# Fitting a minibinder to a DUF5666 domain

How does a protein grip a surface that offers few large side chains to hold? This site on a DUF5666 domain-containing protein from Planctomycetota mixes glycine and alanine with scattered hydrophobic residues and accessible backbone. A binder has to cover the nonpolar parts without stranding backbone groups that would otherwise hydrogen-bond to water.

The target sequence: MSDAPIITGPKSVGVLNKEDDGMVTLKVPGTDYQFKLVPKGETTSSNGEMISGIISAQAERVDVITAGGKFVEPVYGRPRRVQGMITGGDVAANVIIVNAGGAVVHAKLMDLQKAGDFMIGQNVSFDVKPGSTFELSK

The starting minibinder, 94 residues long: SSPEDEAFLKEIKKKMEEAAKKGADAALEAMKKELYKYLKKKKAKGMVNLGWLANIAKKVQDLFIKIAKKNGMDVKKQLQKFQEKLNEVVAKLN

Predicted complex (target, then binder):
Amino acid sequence: MSDAPIITGPKSVGVLNKEDDGMVTLKVPGTDYQFKLVPKGETTSSNGEMISGIISAQAERVDVITAGGKFVEPVYGRPRRVQGMITGGDVAANVIIVNAGGAVVHAKLMDLQKAGDFMIGQNVSFDVKPGSTFELSK
Amino acid sequence: SSPEDEAFLKEIKKKMEEAAKKGADAALEAMKKELYKYLKKKKAKGMVNLGWLANIAKKVQDLFIKIAKKNGMDVKKQLQKFQEKLNEVVAKLN
């Protein structure tokens, strides 16, 4: 547990399905998003059940932008690029929390960037490394 | 920390202590109200980065823990509620 409170914001929600290769797919209602993610912890999903949880990603260089939409690319498959608004963070873990529209992404920063230097409400854009995870939460 | 931050911490401590006489929920509402007021003021000055926010939130949390213990509250339960109120305050800024 970190010494400071974590500013979390909303969680990602959707319908979770287990894949044959051990990955999970998170389908986001009302959108075409289907994210292929590595399960972290217990992902006791049932077919068609709406669940909530945390999408976590390893960010490459995070850029502050002045304009742009909220999205994750691609719409199908593992997340490769995230764009959206900072709604929170975990400074001790070097994590920013980004509302990317159809998803909320907990992005771990590279060591050269510090989460504490970012501001609530800033718009950001960044690529993510392979291996983004999904962890069920309540 | 800045003199302004220290004055805020002194004031919110006083407000939470007074409200705690009425119960834990009143103390949490006093915390939410005073914290939102201060963060809104700082946001207007462009001074709400995550580092500063985490530091201020921790100091307010530490004050709340002391008040909860002094008043015989269930600290674990009230910290969970504190976290919920903190998230509400930050969400309201946007």

Every verdict on binding here comes from a computed assessment of a predicted structure, so neither structures nor outcomes are measured. Each design makes one mutation in the parent sequence, meaning the best binder so far, and is compared with it.

## 1. L to N at position 50

Binder L50, in helix 3, rests against target G88, G89, A115, G116, F118 and I120, and its backbone hydrogen-bonds to that of F118. What happens with asparagine in its place?

Predicted affinity decreases sharply, and leucine stays. No reliable bound arrangement emerges, but a plausible cause is the cost of burying a polar amide in a largely nonpolar spot.

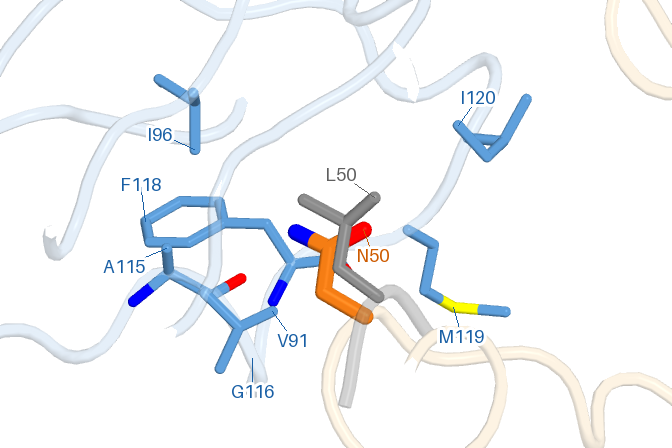
L to N at position 50, overlaid on the parent's pose, with the old side chain in gray, the new one in orange and target residues including A115, F118 and I120 in blue. Each close-up shows one of several predicted models, with close polar atoms joined by dashes; the description keeps to bonds found in a majority of the models.

## 2. A to P at position 57

Farther along helix 3, binder A57 touches target P5. How does proline fare here?

This design is expected to be a much weaker binder and is dropped. Its position on the target is uncertain. Proline lacks the backbone hydrogen that a helix needs, so it probably distorts helix 3.

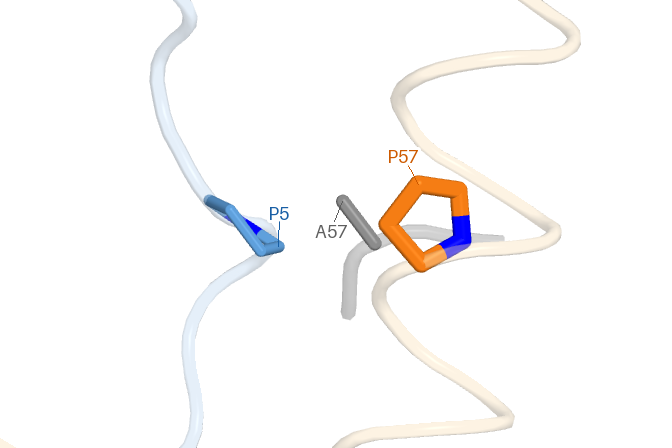
A to P at position 57, beside target P5.

## 3. L to F at position 50

Binder L50 sits between the target's G88 and G89 on one side and F118 and I120 on another. What does the larger phenylalanine do there?

It causes a large decrease in predicted affinity, so the parent sequence stands. The new residue reaches target I7, I86 and M119 and adds a backbone hydrogen bond to G116, while losing A115. These added contacts do not explain the loss, though the ring may be too bulky to sit comfortably.

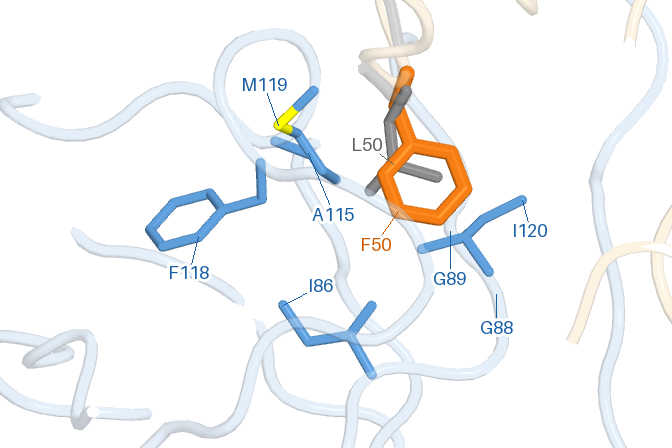
L to F at position 50, among target I86, G88, G89, F118 and I120.

## 4. L to P at position 50

Binder L50 uses both its side chain and its backbone to engage target F118. Can proline, also nonpolar, do the same job?

A far weaker binder is predicted, and the mutation is discarded. The model cannot place it with confidence. Proline has neither leucine's reach nor a backbone hydrogen to donate, and either lack could matter.

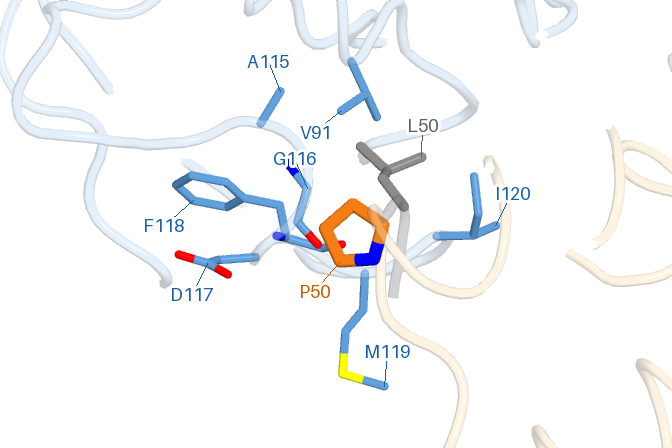
L to P at position 50, overlaid on the parent's pose near target A115, G116, F118 and I120.

## 5. N to S at position 49

In the loop before helix 3, binder N49 only grazes target G116, D117, F118 and M119. What changes with the smaller serine?

Predicted affinity increases, and this design becomes the parent sequence. S49 settles against target M119, and neighboring binder V48 gains a backbone-to-backbone hydrogen bond with target I120. The shorter side chain likely lets the loop lie closer to the target.

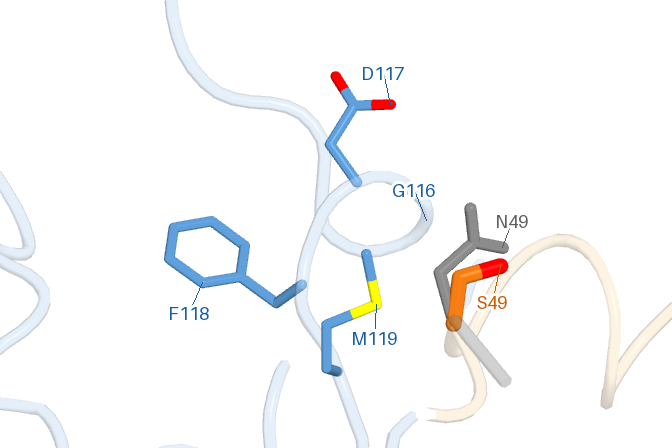
N to S at position 49, with target G116, D117, F118 and M119.

## 6. Q to K at position 83

Binder Q83, in helix 4, hydrogen-bonds to the backbone of target I6. Does a switch to lysine matter?

Predicted affinity is essentially unchanged, and glutamine is retained. K83 makes no lasting contact with the target, which suggests that the original hydrogen bond is worth little more than a bond to water.

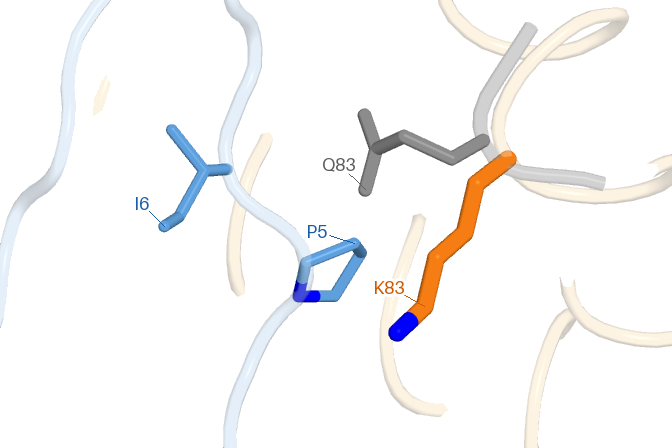
Q to K at position 83, near target P5 and I6.

## 7. K to F at position 43

Binder K43, in helix 2, has no consistent contact with the target. What comes of putting phenylalanine there?

The design is expected to be a stronger binder, so F43 joins S49 in the parent sequence. The ring lies against target I120, probably burying more of a hydrophobic side chain that helix 3 already partly covers.

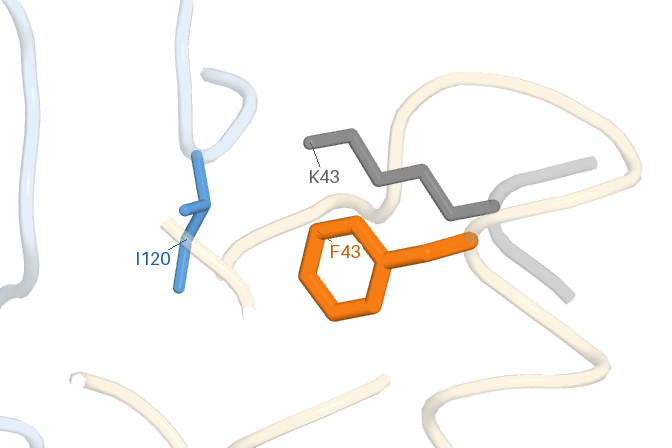
K to F at position 43, with target I120.

## 8. L to T at position 50

In the updated parent sequence, binder L50 contacts target G88, G89, A115 and I120. How does the short, partly polar threonine compare?

Predicted affinity decreases, and leucine remains. T50 keeps the backbone bond to target F118 and hydrogen-bonds to the backbones of A115 and G116, but leucine's packing is gone. Binder M47 and A54 also lose their contacts with target M119 and V91, respectively. The new bonds, even with added contacts from binder V48 and Q61, apparently cannot repay the lost nonpolar burial.

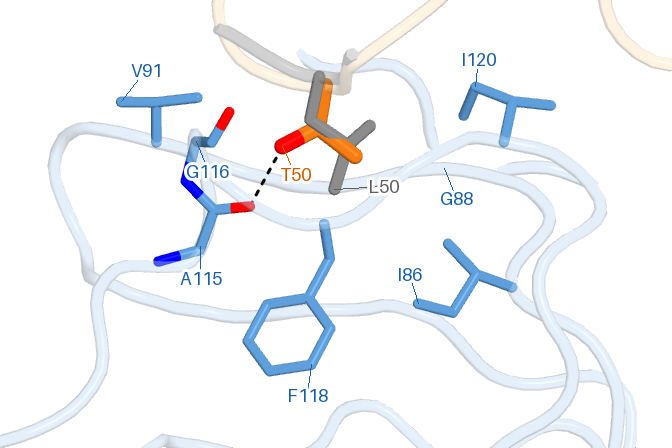
L to T at position 50, among target G88, A115, G116, F118 and I120.

## 9. L to F at position 50, with S49 and F43

Binder L50 still lies against target G88, G89, A115 and I120. Does phenylalanine behave differently now that the binder carries S49 and F43?

Again, a much weaker binder is expected, and the mutation is left behind. F50 retains the backbone bond to target F118 and adds I7, I86 and M119, but loses A115. The repeated result points to a poor shape match, however many residues the ring touches.

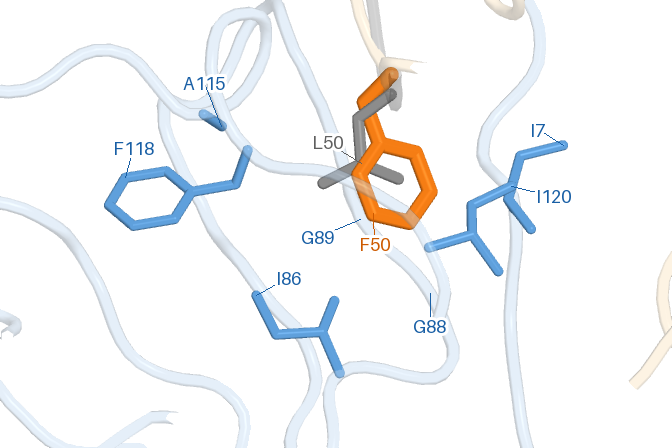
L to F at position 50, with target I7, I86, G88, G89, A115 and I120.

## 10. V to I at position 48

Binder V48 meets target I120 through a hydrogen bond between their backbones. What does isoleucine's extra carbon do?

Predicted affinity holds about level, so valine stays. The backbone bond persists, as might be expected for a contact that uses no side-chain atoms. Elsewhere, binder Q61 gains a hydrogen bond to target S2, with no evident benefit.

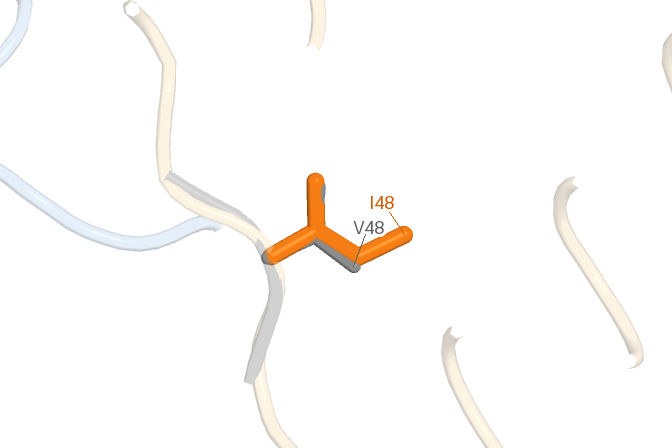
V to I at position 48, with no target residue near enough to be drawn.

## 11. K to H at position 58

Binder K58, in helix 3, leans on target S2 and A4. How does histidine suit this spot?

The design is expected to bind about as well as the parent sequence and is not adopted. H58 hydrogen-bonds to the backbone of target S2 and touches D3, A4 and P5, while binder Q61 and D62 gain hydrogen bonds nearby. This end of the target may be too mobile and solvent-exposed for such bonds to add much.

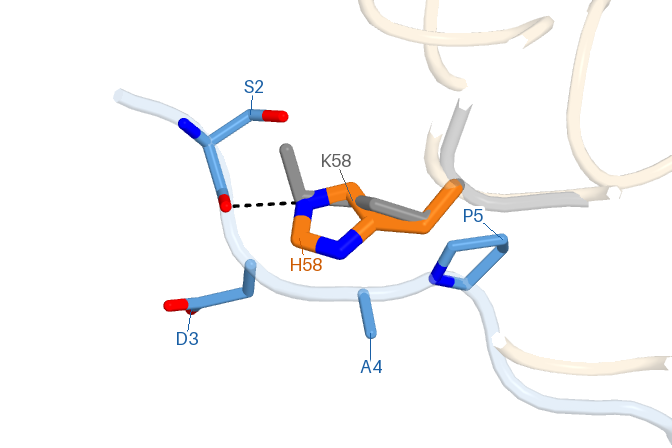
K to H at position 58, alongside target S2, D3, A4 and P5.

## 12. N to L at position 87

Binder N87, in helix 4, hydrogen-bonds to both the backbone and the side chain of target T8. What if it becomes leucine, similar in size but nonpolar?

There is no clear change in predicted affinity, and asparagine is kept. L87 rests against target I7 and T8, and binder Q61 gains hydrogen bonds to target S2 and D3. The new contacts may roughly offset the lost ones.

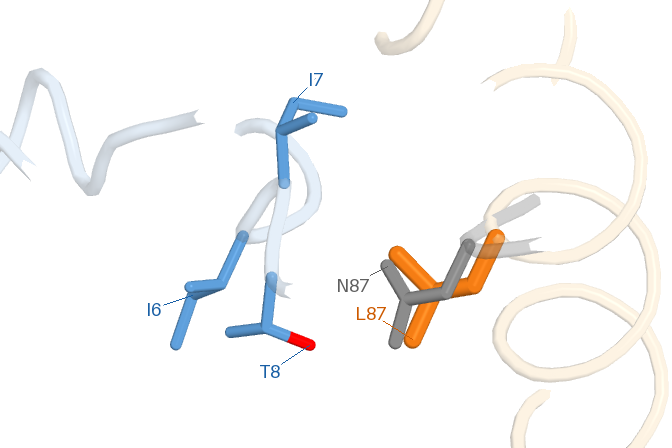
N to L at position 87, beside target I6, I7 and T8.

## 13. L to R at position 50

Can arginine take the place of binder L50 against target G88, G89, A115 and I120?

Predicted affinity decreases steeply, leaving the parent sequence as it is. No trustworthy complex is modelled. Arginine is long and charged, and this compact, nonpolar patch probably accommodates neither property.

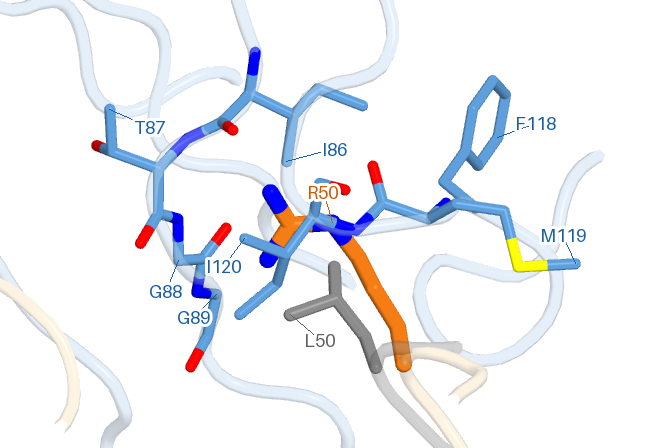
L to R at position 50, overlaid on the parent's pose near target I86, G88, G89 and I120.

## 14. V to A at position 90

Binder V90, in helix 4, touches target I7. What is the effect of trimming it to alanine?

Predicted binding is much the same, and valine remains. A90 merely brushes target T8, and binder L86 also loses touch with target I7. This packing seems to be a minor part of the interface.

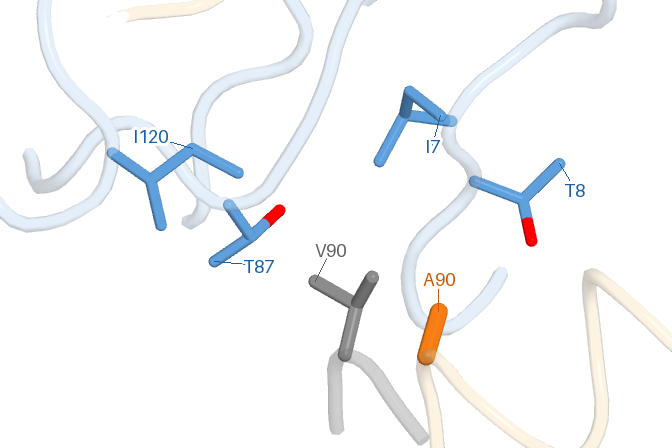
V to A at position 90, with target I7, T8, T87 and I120.

## 15. N to Q at position 94

N94, at the binder's C terminus, makes only glancing contact with target T87 and I120. What happens with glutamine, one carbon longer?

A stronger binder is predicted, and Q94 enters the parent sequence. It hydrogen-bonds to the backbone of target T87 and nestles against T87 and I120. The extra length likely brings the same amide group within reach of a partner.

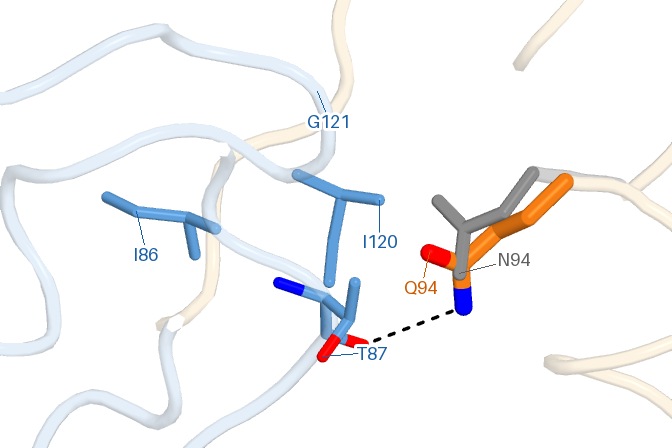
N to Q at position 94, near target I86, T87, I120 and G121.

## 16. M to K at position 47

The binder's loop residue M47 lies across target M119 and Q122. How does lysine fare there?

Predicted affinity hardly moves, so methionine stays. K47 touches target M119 and G121. Its hydrocarbon stem can plausibly stand in for methionine while the charged tip remains in water.

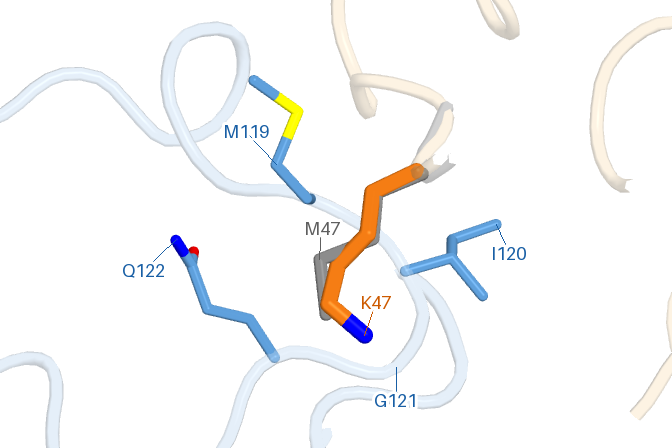
M to K at position 47, with target M119, I120, G121 and Q122.

## 17. Q to N at position 83

Binder Q83 still hydrogen-bonds to the backbone of target I6. What does shortening it to asparagine do?

The design is expected to be neither stronger nor weaker as a binder, and is set aside. N83 only skims target P5, while binder N87 picks up a bond to the target's I6 backbone and binder K58 touches target D3. Together with the lysine result, this suggests that the bond from position 83 is dispensable.

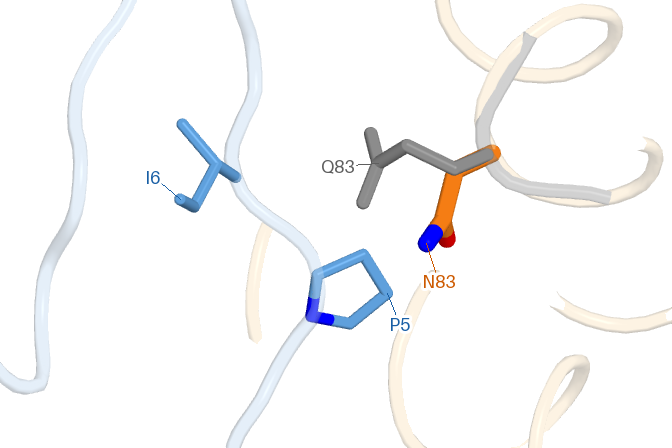
Q to N at position 83, near target P5 and I6.

## 18. F to L at position 43

Binder F43 covers target I120. Does leucine, a smaller hydrophobic residue, serve as well?

Predicted affinity decreases, and phenylalanine keeps its place. L43 has no stable contact with the target. Binder Q94 also loses target I120, binder L86 loses target I7, and binder N87 loses its bond to the target's T8 backbone. As neither lysine nor leucine engages the target from here, the ring's size and shape probably matter.

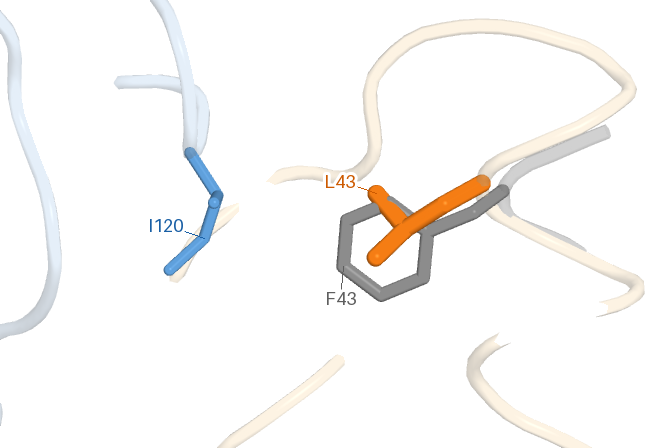
F to L at position 43, with target I120.

## What this target wants from a binder

The best design overall comes from design 15 and combines N to S at position 49, K to F at position 43 and N to Q at position 94. It is expected to be a much stronger binder than the starting sequence, and its interface is predicted with confidence.

Its sequence: SSPEDEAFLKEIKKKMEEAAKKGADAALEAMKKELYKYLKKKFAKGMVSLGWLANIAKKVQDLFIKIAKKNGMDVKKQLQKFQEKLNEVVAKLQ

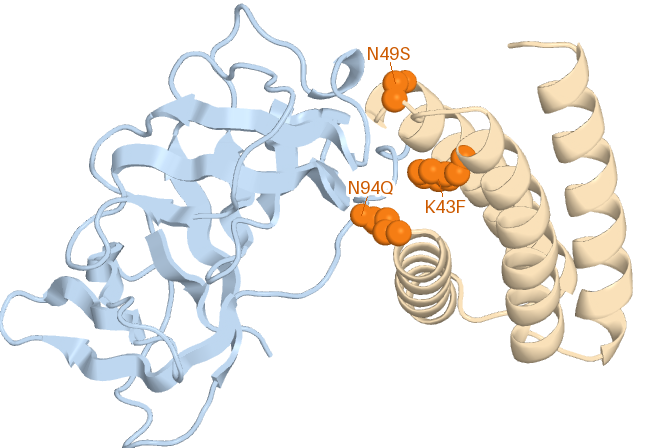
The whole final complex, with the target in pale blue, the binder in pale orange and the mutated side chains F43, S49 and Q94 as orange spheres.

The predictions favor a binder that surrounds target I120 and pairs with the nearby backbone, through hydrogen bonds from binder V48, L50 and G51 to target I120, F118 and G116, respectively. Binder position 50 anchors this arrangement and calls for a medium-sized aliphatic side chain, with leucine outperforming every replacement tried. Around it, the preferred choices are a small residue such as serine at 49, an aromatic ring at 43 and an amide with glutamine's reach at 94.

Binder positions 58, 83, 87 and 90, which face the target's N-terminal segment, tolerate the single mutations tried, as do loop positions 47 and 48. Extra hydrogen bonds to the target's first few residues bring no clear predicted gain.

The predictions argue against polar, charged, aromatic or proline replacements at binder position 50, proline within helix 3 at 57, and giving up the ring at 43. On this surface, a side chain's fit appears to matter more than how many residues it touches.